Designing a minibinder against VacJ

The target is VacJ from Lewinellaceae, possibly a single domain of the protein: MEIFNIPNRNVLFLAPKQPLIDWVNHVFPDDQPERLEAPLAHDNANIYLIPAEDDPEDSIKWLKSNFRPILEEELLEWCTDTDLWPSPFDWEMFKAWFVISIHTMLVDTVDEEVEREEV

The starting design is a minibinder of 74 residues: HVERAHLVVEGYSAEEGPVRYPVILERKGNIVRVIYEDEVVARIQAKGADTEEDLVEVFRHARRRILRAVRRAQ

Backbone model:
């Protein structure tokens, strides 16, 4: 097994909290509501590569300055009608709606080039 | 007006490598339903998705969630 460090990226883990689920169920009022899953349930979170910092606290500072586009991407997965989006978008809302964890070690164990697709 | 778009979400499998999942995005009013193997696996709120390009844009924004839903339906 080849092991490759990826030194110029940190990892942001985002999993839903109840306020996100409540909002989703508000925009989809029907008989099959979404339910909150455990944060560590398989495939329940989105993983974002973010700029590398040696200290997780510096990555948190970066996120505090840059979370709005990430939050928009999270909402767009459910709802493209921005009239239905929550307001305002502030850091306290972001922390209340997501389980957030930052990780500074990213290791690739696959000896193949990572593919990236522009969206 | 277009009510359906036939699209492909791409994933990866350790056994098969790249894997393609055909899906249908079907607009019903302001809801776009994602259909995989005749089952609705996801819904997206999307006001004014009137054209195929609009449905492609809805797909692009929700691609991660769609792939997850398709994999869970396996």
């Amino acid at each position: 097994m080849e092991i490759f460090n990826i030194p110029n990226r940190n990892v942001l883990f985002l999993a839903p909290k109840q306020p996100l689920i409540d909002w989703v169920n508000h925009v989809f009022p029907d008989d099959q509501p979404e339910r909150l899953e455990a944060p560590l349930a398989h495939d329940n979170a989105n993983i974002y590569l973010i700029p590398a910092e040696d200290d997780p606290e510096d990555s948190i500072k970066w996120l505090k300055s840059n979370f709005r586009p990430i939050l928009e991407e999270e909402l767009l997965e459910w709802c493209t009608d921005t009239d239905l989006w929550p307001s305002p978008f502030d850091w306290e809302m972001f922390k209340a709606w997501f389980v957030i964890s930052i990780h500074t070690m990213l290791v690739d164990t696959v000896d193949e080039e990572v593919e990236r697709e522009e969206v | 007006h277009v009510e359906r778009a036939h699209l492909v979400v791409e994933g990866y499998s350790a056994e098969e490598g790249p894997v393609r999942y055909p899906v249908i995005l079907e607009r019903k009013g302001n809801i776009v339903r994602v259909i995989y193997e005749d089952e609705v696996v996801a819904r997206i709120q999307a006001k004014g998705a009137d054209t195929e390009e609009d449905l492609v844009e809805v797909f692009r924004h929700a691609r991660r969630r769609i792939l997850r839903a398709v994999r869970r339906a396996q």

The site on the target combines a helical stretch from Glu73 to Trp78, strand residues Asn46 and Tyr48, and loops bearing Phe28, Glu34, Asp43, Thr80 and Val119. It mixes acidic side chains with nonpolar patches, and the binder meets it mainly with a helix and the edge of a sheet. All structures and changes in binding here are computed, not measured. Each candidate is one substitution in the binder, made on the best design so far and compared with it.

1. What happens with Arg64Tyr, when this helix arginine packs against the target's Tyr48 and Glu77, hydrogen-bonding to the former and forming a salt bridge with the latter? Predicted binding is unchanged, and the arginine stays. The tyrosine only grazes the target's Glu77 and Val119. A new hydrogen bond from binder Arg43 to the backbone of target Gln32 may offset the loss.

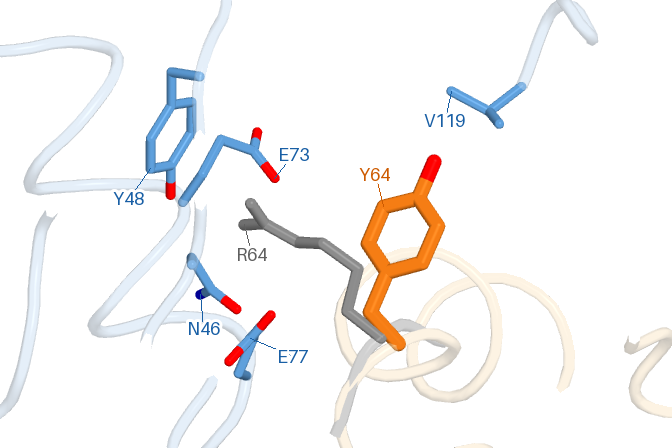
Arg64Tyr beside the target's Tyr48, Glu77 and Val119, with the old side chain gray, the new one orange and target residues blue. Throughout, dashed lines are the polar contacts of just the one model drawn; the discussion ignores those that don't recur across predictions.

2. Does Arg60Gly matter, at a helix position that just brushes the target's Val119? The modelled interaction holds about level, so the substitution is not kept. Glycine makes no lasting contact, but there was probably little to lose.

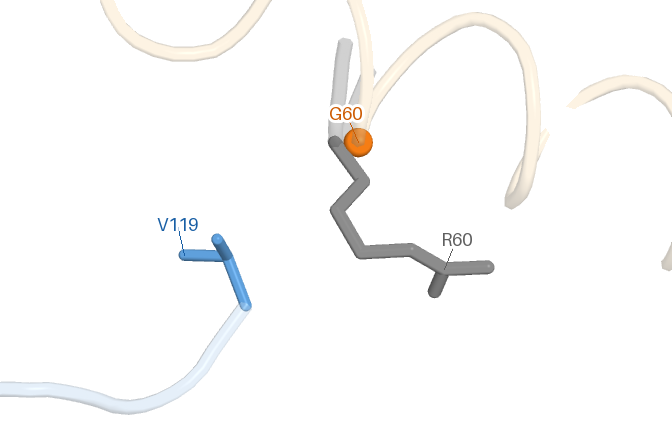
Arg60Gly near the target's Val119.

3. Next along the helix, the binder's His61 rests on the target's Leu76, so what does His61Leu do? Predicted binding is improved, and this candidate becomes the best design so far. Leucine keeps the contact with Leu76 and also reaches the target's Thr80. A nonpolar side chain likely suits the leucine and threonine methyl groups better than a polar ring does.

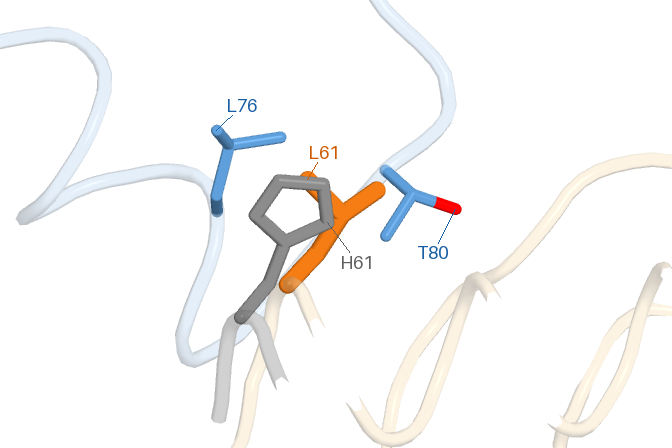
His61Leu with the target's Leu76 and Thr80.

4. How does Arg65Trp fare, replacing a helix arginine that lies against the target's Glu34, Glu77 and Trp78, pairs with the charge of Glu34 and hydrogen-bonds to the Glu77 backbone? The modelled interaction gets much weaker. Tryptophan settles against the target's Asn46, Glu73, Leu76 and Glu77, but the Glu34 salt bridge goes, as does the one from binder Arg64 to target Glu77. The bulky, neutral ring seems to forfeit a charge pair and disturb its neighbors.

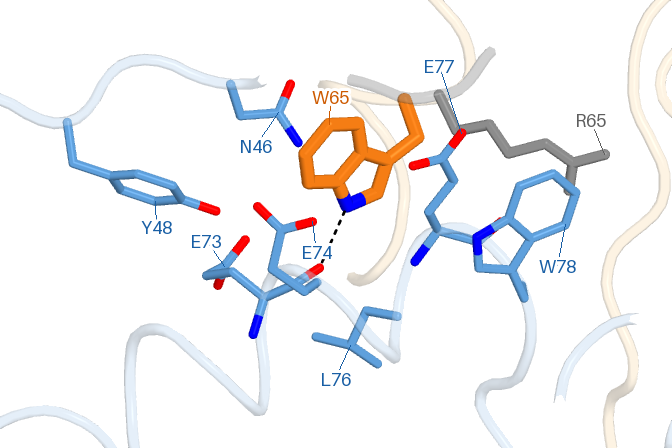
Arg65Trp among the target's Asn46, Glu73, Leu76, Glu77 and Trp78.

5. The binder's Arg68 forms salt bridges with the target's Asp43 and Glu77 and a hydrogen bond with its Asn46; what comes of Arg68Lys? The modelled interaction gets stronger, and the lysine is carried forward alongside Leu61. It gives up Asp43 but holds on to Asn46 and Glu77. Meanwhile binder Arg64 gains packing with target Glu73 and a salt bridge to Glu74, and binder Gln45 meets target Val27. The slimmer charged group may let the surrounding interface seat more closely.

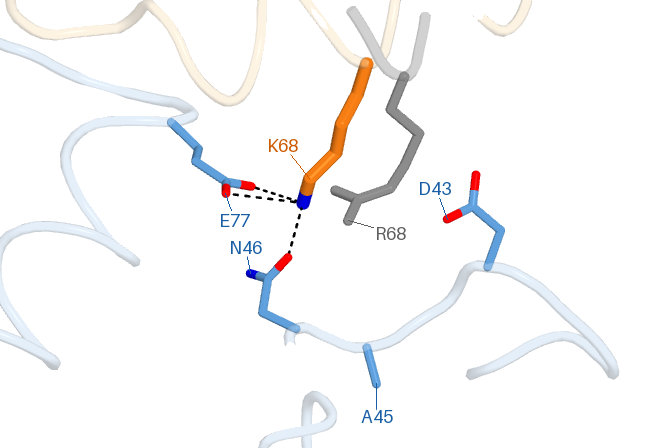
Arg68Lys with the target's Asp43, Asn46 and Glu77.

6. What about Leu61Val, where the binder's leucine spans the target's Leu76 and Thr80? Predicted binding is reduced, so leucine remains. Valine touches Leu76 but, like the original histidine, misses Thr80, and binder Lys68 trades target Glu77 for Asp43. Reach appears to matter here as well as nonpolar character, and valine is also less at home in a helix.

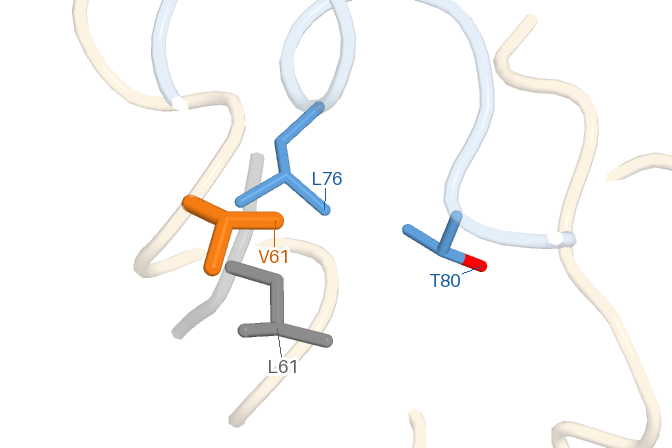
Leu61Val with the target's Leu76 and Thr80.

7. On the binder's third strand, Arg33 has only a glancing contact with the target's Gln32, so what follows from Arg33Trp? Predicted binding is essentially unchanged, and the candidate is set aside. Tryptophan does hydrogen-bond to Gln32, but a bond at the rim, presumably competing with water, may be worth little.

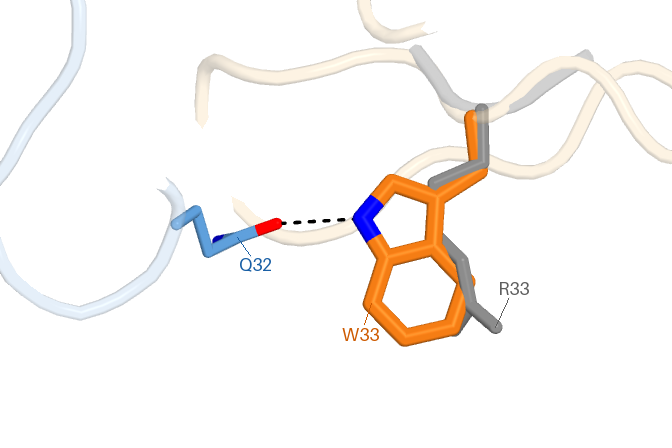
Arg33Trp beside the target's Gln32.

8. What is the effect of Glu10Gly, given that this glutamate on the binder's first strand skims the target's like-charged Glu117? The modelled interaction gets weaker. Glycine has no stable contact with the target, while binder Lys28 loses its backbone hydrogen bond to target Gln32 and binder Ile31 leaves target Pro29 and Gln32. Glycine may loosen the sheet, though that is only an inference.

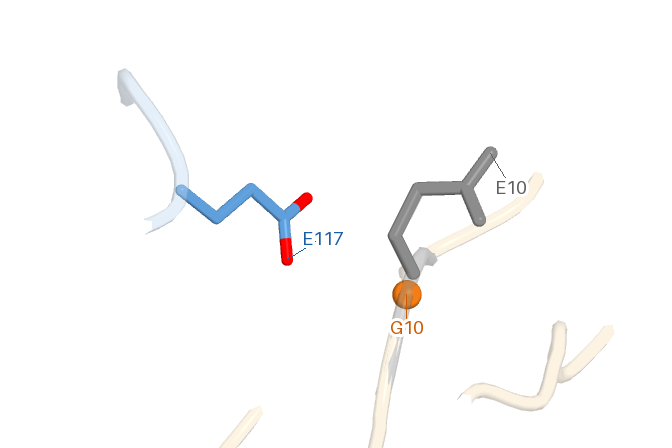
Glu10Gly near the target's Glu117.

9. Back on the helix, Ala62 lightly touches the target's Leu76; how does the complex respond to Ala62Trp? Predicted binding is sharply reduced, and no reliable bound arrangement emerges. The likeliest explanation is that so large a ring has no room between the helix and the target.

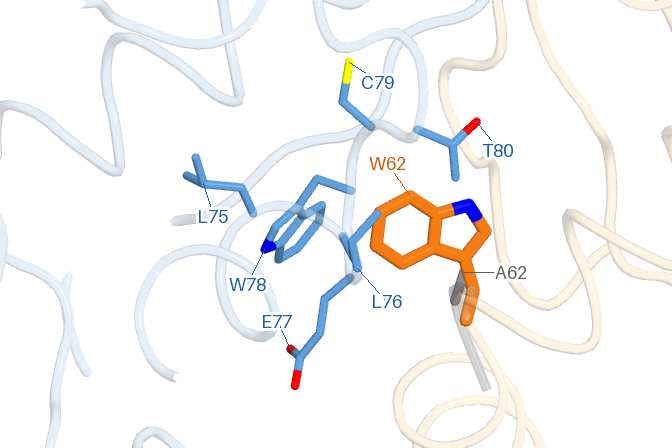
Ala62Trp laid onto the earlier design's pose, beside the target's stretch from Leu75 to Thr80.

10. Would Glu10Ile, which puts a branched nonpolar residue in place of the glutamate skimming the target's Glu117, shift the result? Predicted binding is reduced. Isoleucine is just as marginal against Glu117, and binder Gln45 loses its hydrogen bond to the backbone of target Val27. Since isoleucine suits strands, a loosened sheet cannot readily account for both substitutions here, and the direct contacts do not explain the preference for glutamate.

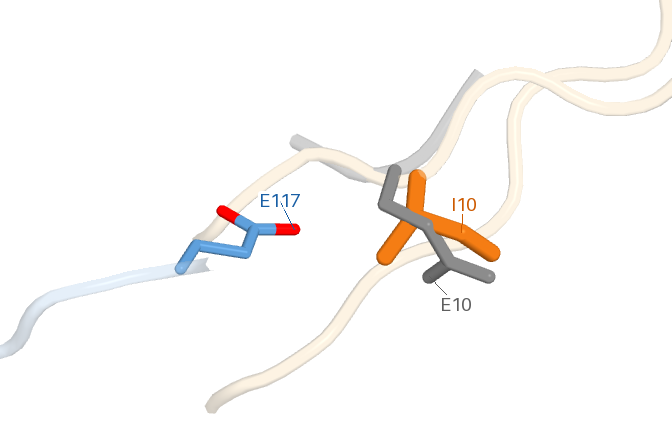
Glu10Ile near the target's Glu117.

11. The binder's Ile31, on the third strand, nestles against the target's Phe28, Pro29 and Gln32, so where does Ile31Met lead? The modelled interaction becomes far weaker. Methionine retains only Phe28, and binder residues Lys28 and Arg43 also lose hold of target Gln32. A compact, branched side chain probably fits this loop in a way that a flexible one cannot.

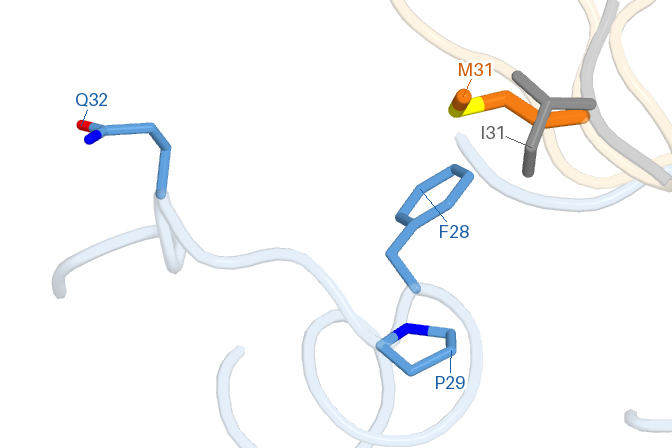
Ile31Met with the target's Phe28, Pro29 and Gln32.

12. What does Arg65Asp do, reversing the charge of the binder residue that contacts the target's Glu34, Glu77 and Trp78? Predicted binding is greatly reduced, with no dependable placement of the binder. Aspartate would bring a short, negative side chain toward glutamates. Together with the tryptophan result, this suggests a need for a long, positive residue.

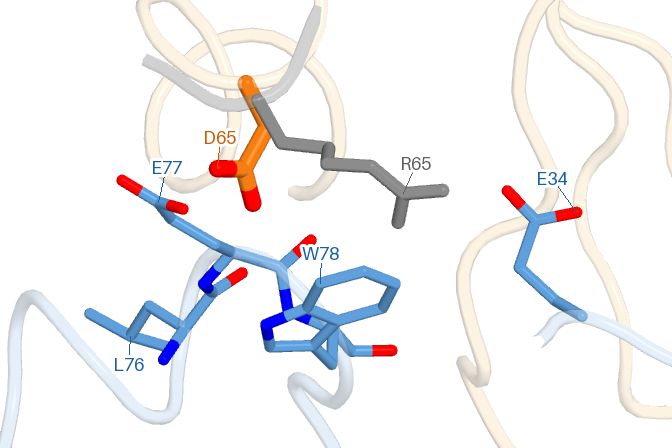
Arg65Asp laid onto the earlier design's pose, with the target's Glu34, Glu77 and Trp78.

13. On the fourth strand, the binder's Arg43 lies along the target's Phe28, Gln32 and Glu34 and forms a salt bridge with Glu34; how does Arg43Gln compare? The modelled interaction gets considerably weaker. Glutamine still packs on Phe28 and hydrogen-bonds to the target's Glu34 and Pro33 backbone, but binder Arg65 no longer packs against Glu34, and binder Lys28 loses its bond to target Gln32. Neutral hydrogen bonds apparently cannot replace arginine's charge and length.

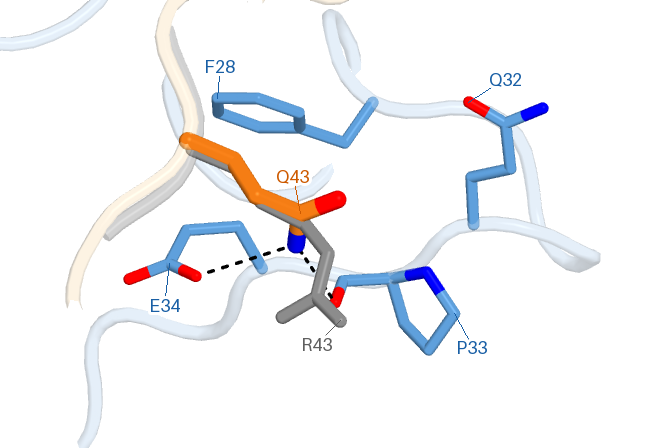
Arg43Gln with the target's Phe28, Gln32, Pro33 and Glu34.

14. What results from Arg63Ala, which trims a helix side chain that leans on the target's Val119? Predicted binding is heavily reduced. Alanine makes no persistent contact, and binder Arg64 loses its hydrogen bond to target Tyr48 and its packing with Glu73. Arg63 may brace the helix against the target's tail, helping to position its neighbor.

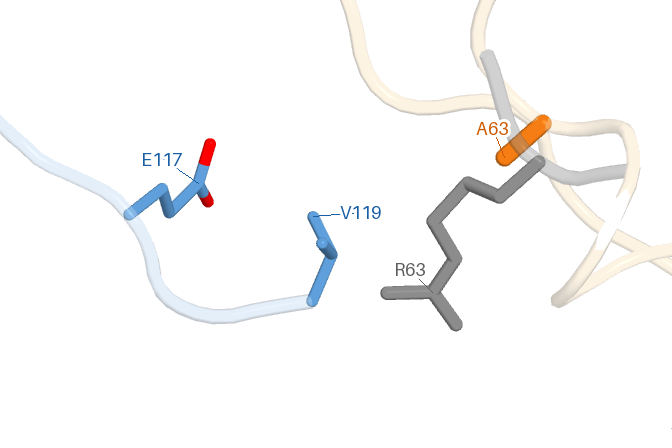
Arg63Ala near the target's Glu117 and Val119.

15. Binder Arg64 now packs against the target's Tyr48, Glu73 and Glu77, with a hydrogen bond to Tyr48 and salt bridges to Glu74 and Glu77, so what does Arg64Gln bring? The modelled interaction gets weaker. Glutamine, like tyrosine earlier, merely brushes the target's Glu77 and Val119. Tyrosine was tolerated in the starting design, so the cost here may reflect the contacts that arginine has since gained, although the two replacements were never compared in the same design.

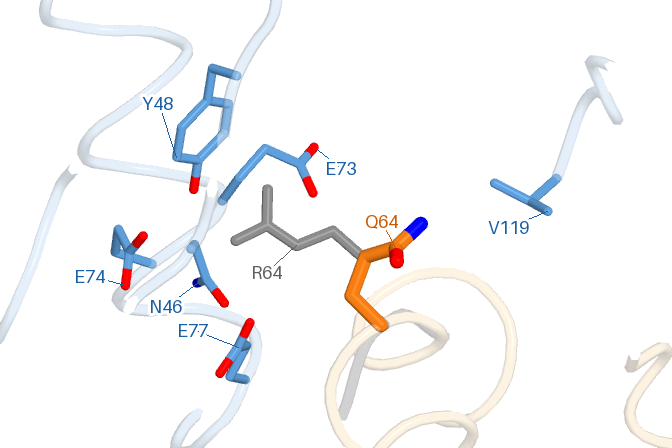
Arg64Gln among the target's Tyr48, Glu73, Glu74, Glu77 and Val119.

16. How does Ile31Tyr play out, placing an aromatic ring where the binder's isoleucine meets the target's Phe28, Pro29 and Gln32? Predicted binding is reduced by a wide margin. Tyrosine keeps only Phe28, and binder Lys28 and Arg43 both let go of target Gln32. The resemblance to methionine suggests that isoleucine's shape matters more than added size.

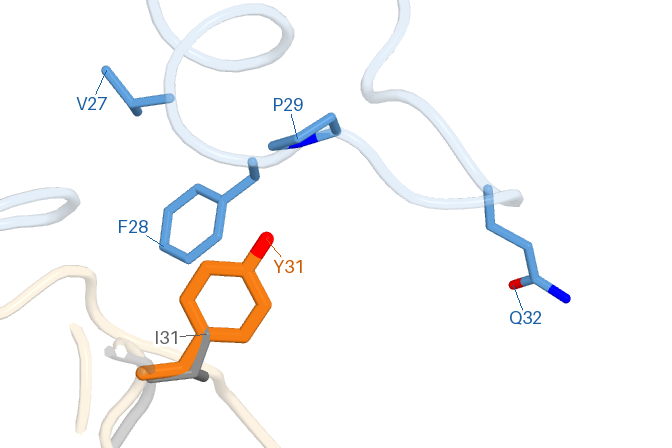
Ile31Tyr with the target's Val27, Phe28, Pro29 and Gln32.

17. What happens with Gln45Pro, on the binder's fourth strand, where glutamine packs against the target's Val27, Phe28, Cys79 and Leu84, hydrogen-bonds to the Val27 backbone and pairs its own backbone with Trp78 and Thr80? The modelled interaction gets much weaker, and no trustworthy complex is predicted. Proline lacks a backbone amide hydrogen and distorts strands, so it probably breaks the pairing as well as removing the side-chain contacts.

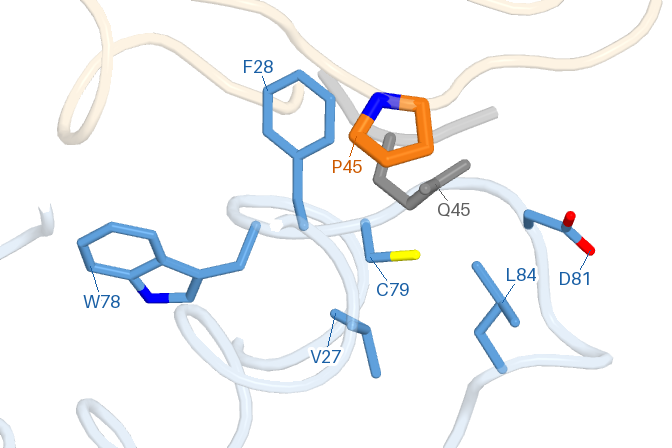
Gln45Pro laid onto the earlier design's pose, with the target's Val27, Phe28, Trp78, Cys79 and Leu84.

The best design overall carries His61Leu and Arg68Lys. Its predicted binding is greatly improved over the start, and its interface is modelled with confidence: HVERAHLVVEGYSAEEGPVRYPVILERKGNIVRVIYEDEVVARIQAKGADTEEDLVEVFRLARRRILKAVRRAQ

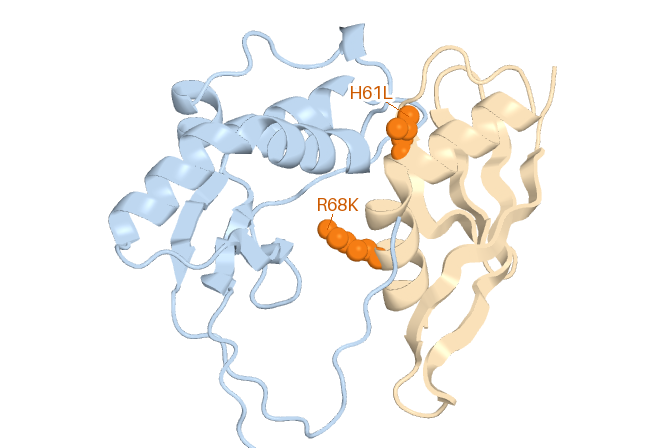
The final complex, with the target pale blue, the binder pale orange and the side chains that differ from the start as orange spheres.

For this target, the predictions favor a binder that answers the acidic surface with long, positive side chains: Arg43 and Arg65 toward the target's Glu34, Arg64 toward its Glu74 and Glu77, and lysine in preference to arginine at binder position 68, toward its Asn46 and Glu77. They also favor closely fitted packing, with binder Ile31 on the target's Phe28 loop, Leu61 across its Leu76 and Thr80, and Arg63 against its Val119. Binder Gln45 appears to anchor the sheet through both side chain and backbone.

The predictions argue against bulk at binder position 62, larger or more flexible residues at 31, shorter ones at 61 or 63, proline at 45, and loss of positive charge at 43 or 65, or at 64 in the final design. Binder Glu10 is best retained, for reasons that remain unclear, while positions 33 and 60 each tolerate the substitution tried without a predicted gain.